A phenylalanine on a loop, with a pair of glutamates on another loop nearby, is the landmark of this site on a Knr4/Smi1-like domain-containing protein from Bacteroidales. The binder is a helical minibinder of 85 residues. Every structure and outcome here is computed by modelling and comparing complexes, and none is measured.

Target sequence: MELEFNNKSESITAKDIADVERKNKFIFPQEIKSFLLANNGGQPNKTIYTQNSQDYVVDFFLPIKSTEFEDLTYSATITDLSDIIPNTVIPFAIDPFGNYFVFDKAEGKIYFLEMEEVALSLLASDFESFISSLKKE

Starting binder: MSELEIALEMLRIAFEEFLEEIRRAAEEGKRPSVHRIIRELFDIFLDLVEGMDDESRERLREEFKRLARALLEAGRREAEEEEEQ

Co-folded model of the target and the binder:
Amino acid sequence: MELEFNNKSESITAKDIADVERKNKFIFPQEIKSFLLANNGGQPNKTIYTQNSQDYVVDFFLPIKSTEFEDLTYSATITDLSDIIPNTVIPFAIDPFGNYFVFDKAEGKIYFLEMEEVALSLLASDFESFISSLKKE
Amino acid sequence: MSELEIALEMLRIAFEEFLEEIRRAAEEGKRPSVHRIIRELFDIFLDLVEGMDDESRERLREEFKRLARALLEAGRREAEEEEEQ
């Protein structure tokens, strides 16, 4: 079953992605670019990532741009977190409790960023592995 | 009241104020910024757990999670009602 979304934002182009990359000085992994072109943010129908008997809940994937969810865009979120989190990671989704899913700029590994202690936990080797492991609650 | 019970009540009071903010935004025809509101509740939670032992922090964290989910559900409900209008 493929990932489906509620509350997707408007369709975007490769230029929209490039604008975010330029503004925030990073490059998306190609698989994330492809994902964004097909699904500009939203709430997934598969929300649970399980590792070592621990469940992580994905609530909302960040849109590249959004008239409805302006405070949840990549640029808005990066700006909000710039003084708090390592500059080596980029947030791409949120959980229901104020924490983030992030990828590292260097290798595209996927981490959970817990905001109480600002601690990273490795979840997956890449975005595709992370997405393919999501399951329904 | 214990320190934990006071903190739980303070978190719940903040939740009620944020819930009303969501409702008021919807009444004005605006989409509430629920995730930003949850981050504000999280900041309150962080203030409340400072200096507490591990068991108290865990109990307050569990209450925060329940309240955050309730705020998300409230935001979803208000959005659905606007679409039906």
């Amino acid at each position: 079953m493929e990932l489906e979304f509620n509350n997707k934002s408007e369709s975007i182009t490769a230029k929209d992605i490039a604008d975010v990359e330029r503004k925030n000085k990073f490059i998306f992994p190609q698989e994330i670019k492809s994902f964004l072109l097909a699904n500009n943010g939203g709430q997934p129908n598969k929300t649970i990532y399980t590792q070592n008997s621990q469940d992580y809940v994905v609530d909302f994937f960040l849109p590249i741009k959004s008239t409805e969810f302006e405070d949840l865009t990549y640029s808005a979120t990066i700006t909000d977190l710039s003084d708090i989190i390592p500059n080596t990671v980029i947030p791409f989704a949120i959980d229901p409790f104020g924490n983030y899913f992030v990828f590292d700029k260097a290798e595209g590994k996927i981490y959970f960023l817990e905001m109480e202690e600002v601690a990273l936990s490795l979840l997956a080797s890449d975005f595709e592995s992370f997405i393919s492991s999501l399951k329904k609650e | 009241m214990s320190e934990l019970e006071i903190a739980l009540e303070m978190l719940r009071i903040a939740f009620e104020e944020f819930l009303e903010e969501i409702r008021r935004a919807a009444e004005e025809g605006k989409r509430p910024s629920v995730h930003r509101i949850i981050r504000e509740l999280f900041d309150i939670f962080l203030d409340l757990v400072e200096g507490m032992d591990d068991e108290s922090r865990e109990r307050l964290r569990e209450e925060f999670k329940r309240l955050a989910r309730a705020l998300l559900e409230a935001g979803r409900r208000e959005a659905e009602e606007e679409e039906e209008q």

At the start, binder helix 3 lies against target F97, while helices 2 and 3 both reach target E116. Each step makes one or two swaps in the parent, the best design so far. Target residues are always labelled as such; all others belong to the binder.

## Step 1: Positions 65 and 72

K65→T + L72→F is predicted to destabilize the complex. In the parent, these helix 3 residues both touch the target, K65 at target F97 and L72 at target D59 and P96. The variant cannot be placed reliably, so its contacts are unknown, and neither swap can be blamed alone.

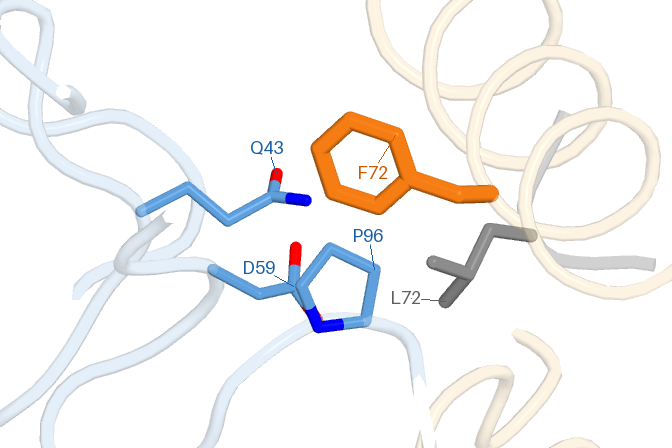
L72→F, with the old side chain gray, the new one orange, and target Q43, D59 and P96 blue. The close-ups each come from a single predicted structure, whose polar contacts are dashed; the text follows the consensus of the predictions, so the two can differ.

## Step 2: Position 64

With F64→M, predicted affinity is far lower. F64, on helix 3, rests against target F97, and the model finds no dependable arrangement for the variant. A flexible methionine may be a poor substitute for a flat, rigid ring beside another ring.

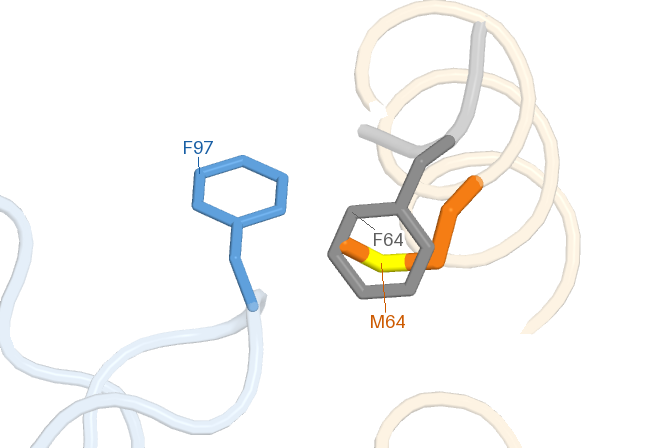
F64→M beside target F97.

## Step 3: Positions 46 and 72

L46→R + L72→T is predicted to stabilize the complex, and this design becomes the parent. On helix 2, L46 lies against target E116, whereas R46 only grazes target M115. On helix 3, T72 gives up the leucine's contacts with target D59 and P96. Meanwhile I38 comes to rest on target F97, so the benefit may reflect a shift in how the binder sits.

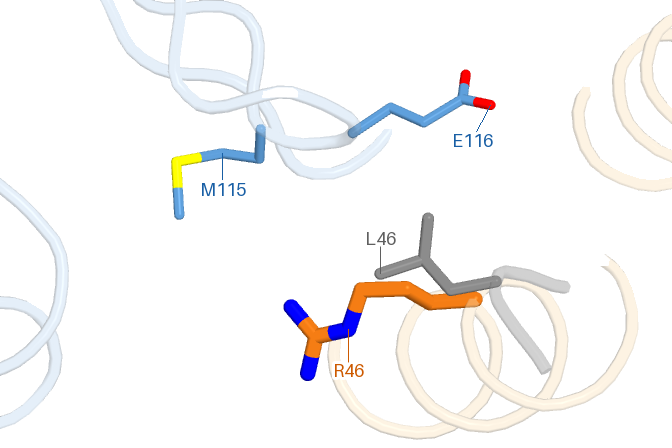
L46→R with target M115 and E116.

## Step 4: Position 72

The reversal T72→L lowers predicted affinity. Leucine regains its contact with target P96, where threonine has no lasting partner. This isolates threonine as the preferred residue when R46 is present, and shows that an added contact need not improve an interface.

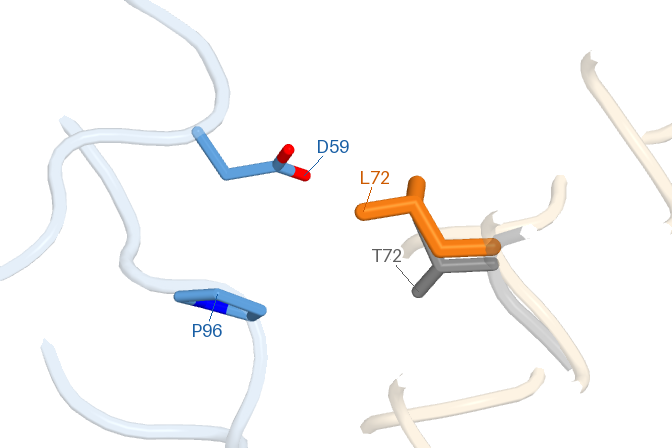
T72→L with target D59 and P96.

## Step 5: Position 65

K65→N makes the design less likely to bind, by the model. Both side chains touch target F97 from helix 3, so the contacts alone do not explain the loss.

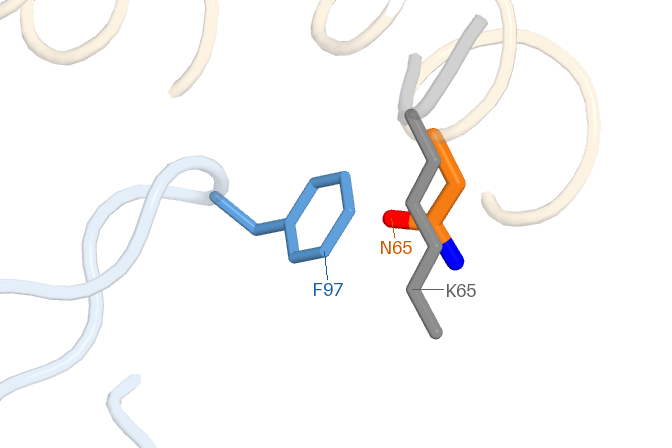
K65→N next to target F97.

## Step 6: Position 68

A68→V is predicted to destabilize the complex. Either residue meets target F97 from helix 3, but with valine present, I38 loses its own contact with that ring. The branched side chain probably crowds a spot that suits alanine's single methyl group.

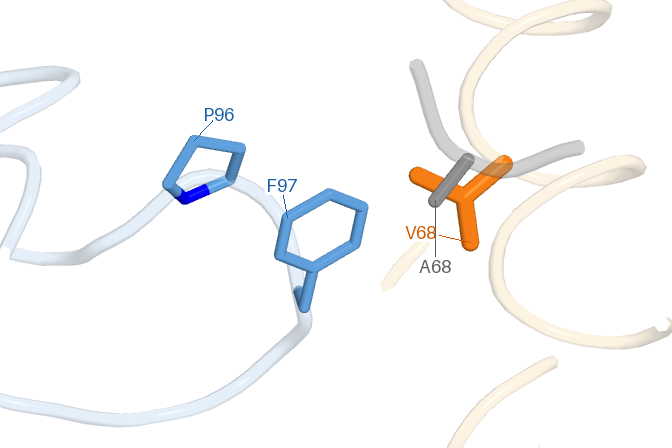
A68→V with target P96 and F97.

## Step 7: Position 64

Predicted affinity falls with F64→R. Packing against target F97 gives way to a hydrogen bond with its backbone. Elsewhere, R61 settles against target E116 and T72 against target P96, while R57 loses its salt bridge to target E116. Together with the methionine result, this suggests that position 64 is best filled by an aromatic ring.

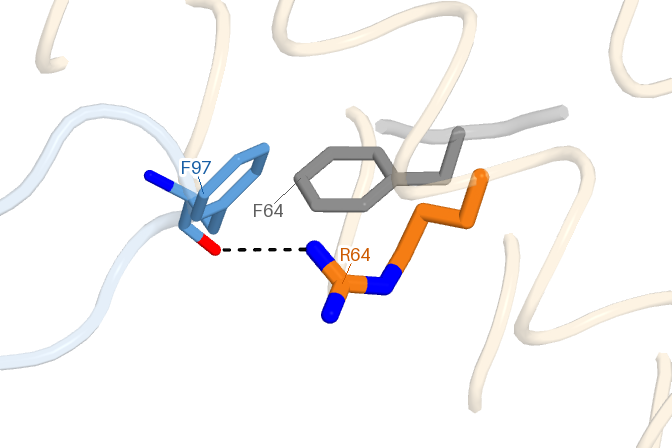
F64→R beside target F97.

## Step 8: Position 65

K65→M leaves the design less likely to bind in the model. Methionine lies against target F97 just as lysine does, leaving the drop unexplained by contacts. A long, nonpolar side chain is apparently not enough to replace lysine in this parent.

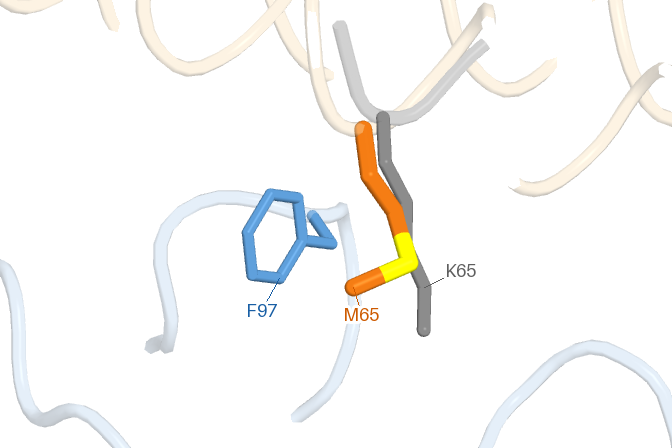
K65→M next to target F97.

## Step 9: Positions 42 and 71

F42→V + L71→F leaves predicted affinity about the same, and the parent is kept. On helix 2, F42 presses against target M115 and E116, while the smaller valine only brushes target F97 and G98. Position 71, on helix 3, has no consistent target contact in either form.

H35 gains packing and a hydrogen bond with target Y100, and R69 gains a salt bridge to target E137. These may offset the lost packing, though the effects of the two swaps cannot be separated.

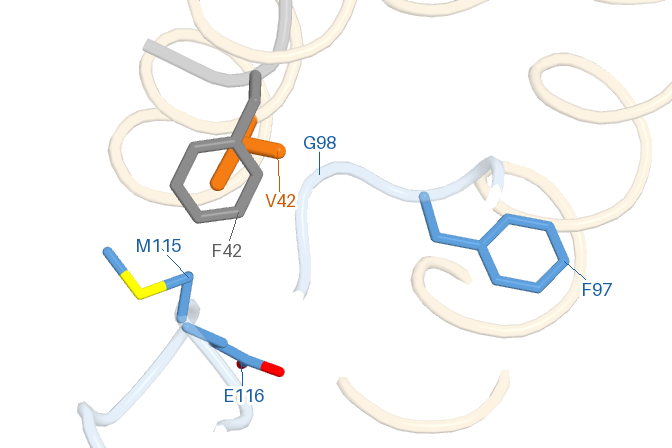
F42→V among target F97, G98, M115 and E116.

## Step 10: Position 57

R57→M is predicted to make the complex less stable. The arginine, on helix 3, forms a salt bridge with target E116, whereas methionine holds no target contact. Losing a positive charge opposite this acidic loop is the likely cost.

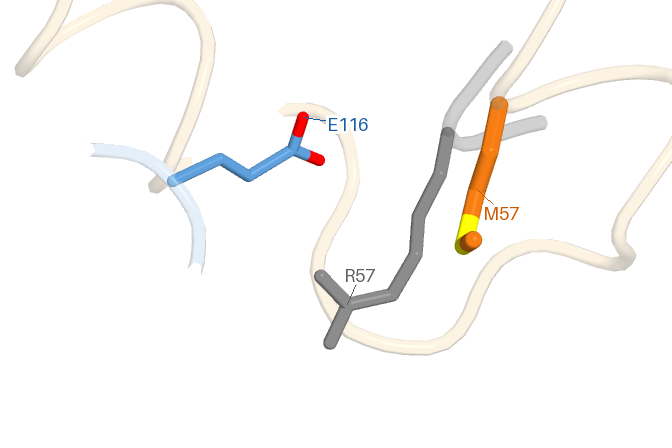
R57→M with target E116.

## Step 11: Position 49

V49→K raises predicted affinity and is carried forward. Valine, on helix 2, makes no regular contact with the target. The longer lysine lies along target E116 and forms salt bridges with both target E116 and E117. R57 loses its bridge to target E116 in the process, so position 49 seems to take over the job of pairing with the acidic loop.

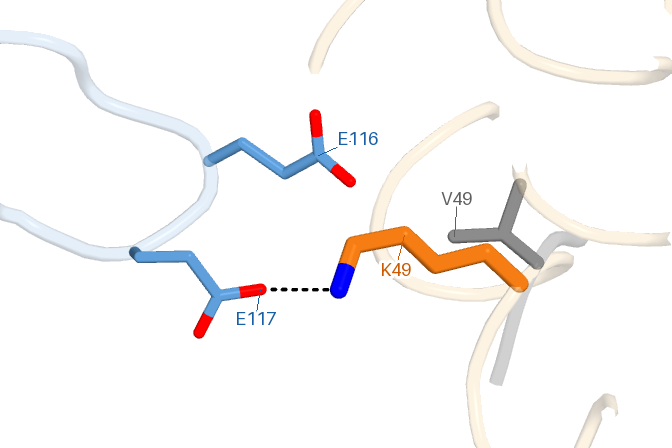
V49→K with target E116 and E117.

## Step 12: Position 42

F42→Y is predicted to destabilize the complex severely. Tyrosine keeps the contact with target E116 but loses target M115. K49 also loses its salt bridge to target E117, while T72 picks up target P96. Since the valine-containing design holds level in step 9, the trouble may be fitting in the added hydroxyl, which lengthens the side chain and is costly to bury without a partner.

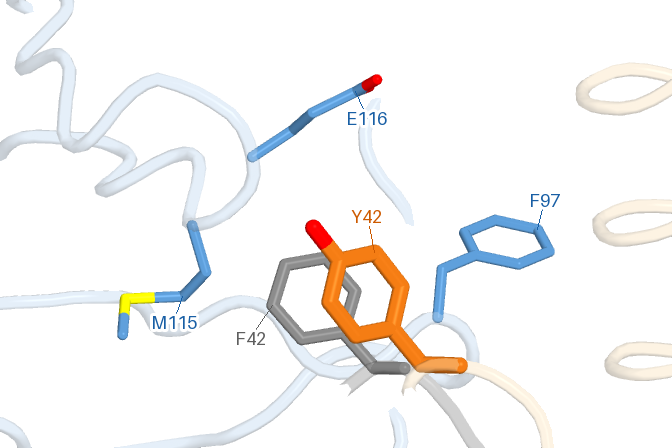
F42→Y among target F97, M115 and E116.

## Step 13: Positions 31 and 69

With R31→L + R69→K, the model finds binding less likely. R31, in a binder loop, lies against target E68 and F69 and forms a salt bridge with the glutamate; leucine only skims target E68. On helix 3, R69 rests on target F97, which lysine scarcely reaches. Both swaps thin the interface, and either could account for the result.

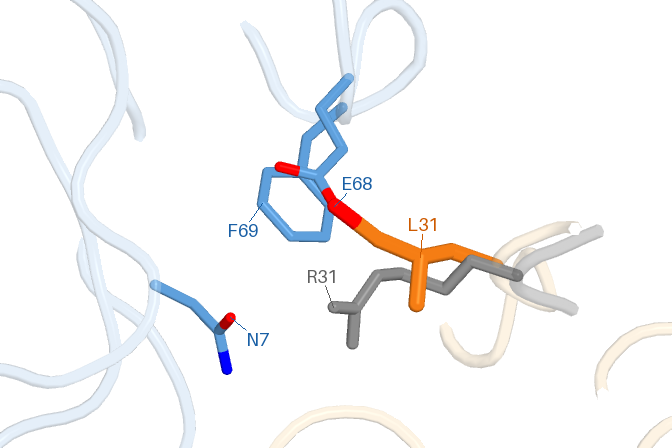
R31→L with target N7, E68 and F69.

## Step 14: Position 65

K65→N, now made in the parent carrying K49, leaves predicted affinity essentially unchanged and is not kept. Both residues again touch target F97. The same swap is unfavorable in step 5, so the preference for lysine seems to depend on the rest of the binder, in a way these contacts do not reveal.

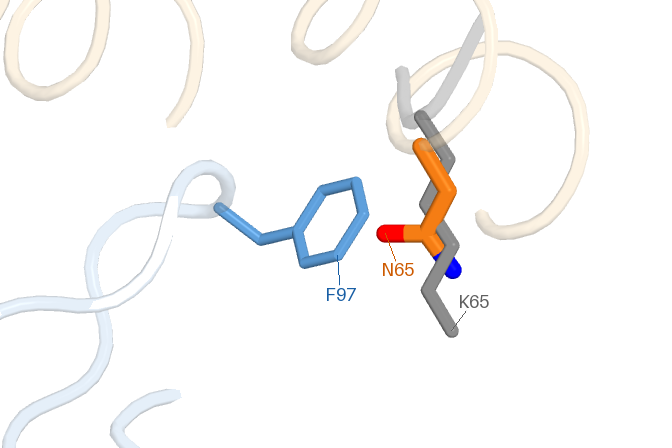
K65→N beside target F97.

## Step 15: Position 49

K49→R is predicted to stabilize the complex, giving a new parent. Arginine retains lysine's packing on target E116 and its salt bridges to target E116 and E117. It adds a hydrogen bond to the backbone of target E116, and R46, one helical turn away, gains one too. Arginine's broad guanidinium group offers hydrogen bonds from several nitrogens, which plausibly lets it engage carboxylates and backbone together.

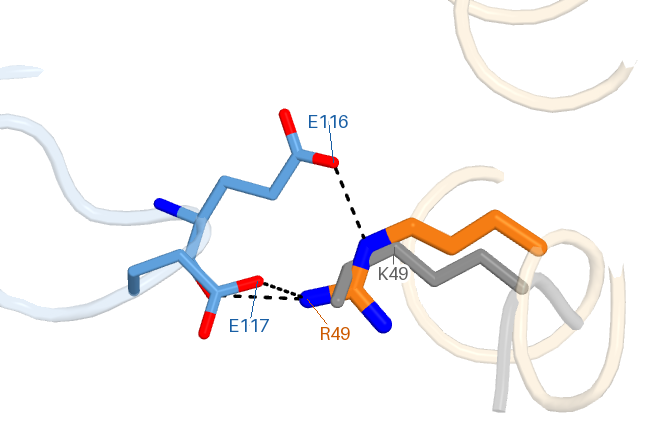
K49→R with target E116 and E117.

## Step 16: Positions 9 and 79

Predicted affinity is lower after E9→R + A79→I. Neither position 9, on helix 1, nor position 79, on helix 3, keeps a contact with the target before or after. R39 nevertheless loses its hydrogen bond to target Y100, suggesting an indirect effect that cannot be assigned to either swap.

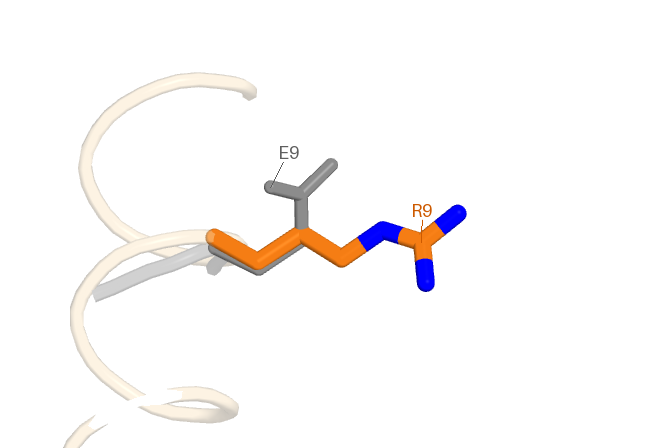
E9→R, with no target residue near enough to be drawn.

## The resulting design

The best design is the one from step 15, which differs from the start by L46→R + V49→R + L72→T. Its predicted affinity is far higher than the starting binder's, although the modelled interface carries only moderate confidence.

Final binder: MSELEIALEMLRIAFEEFLEEIRRAAEEGKRPSVHRIIRELFDIFRDLREGMDDESRERLREEFKRLARALTEAGRREAEEEEEQ

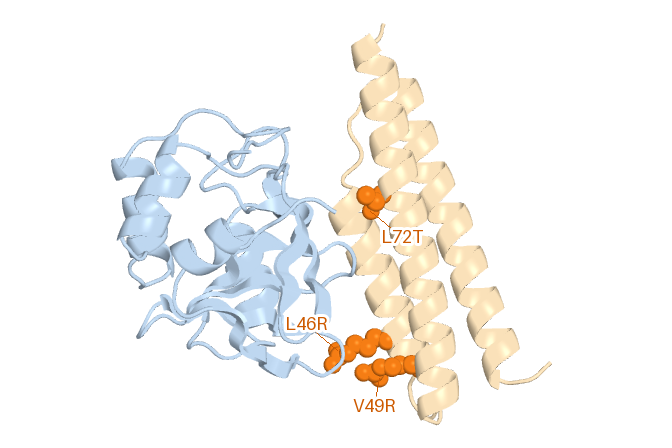
The whole final complex, with the target pale blue, the binder pale orange and the side chains that differ from the start as orange spheres.

## What this target wants

The predictions favor a close fit around target F97, supplied by I38, F64, K65, A68 and R69. They prefer an aromatic ring at 64 and a small residue at 68. Nothing tried at 65 improves on lysine, although asparagine matches it in one parent.

Opposite target E116 and E117, they favor long, positive side chains, especially arginine at 49, with R46 and R61 also engaging target E116 and F42 and F45 packing alongside. Polar contacts complete the modelled interface: R31 with target E68, S33 with target D71, R39 with target Y100 and R76 with target D59. H35 adds packing against target D71, L72 and I94.

By the model, the swaps most worth avoiding are methionine at 64 and tyrosine at 42. It also disfavors arginine at 64, valine at 68 and removing a charge that pairs with the acidic loop. At 72 it prefers threonine to leucine, even though leucine touches more of the target.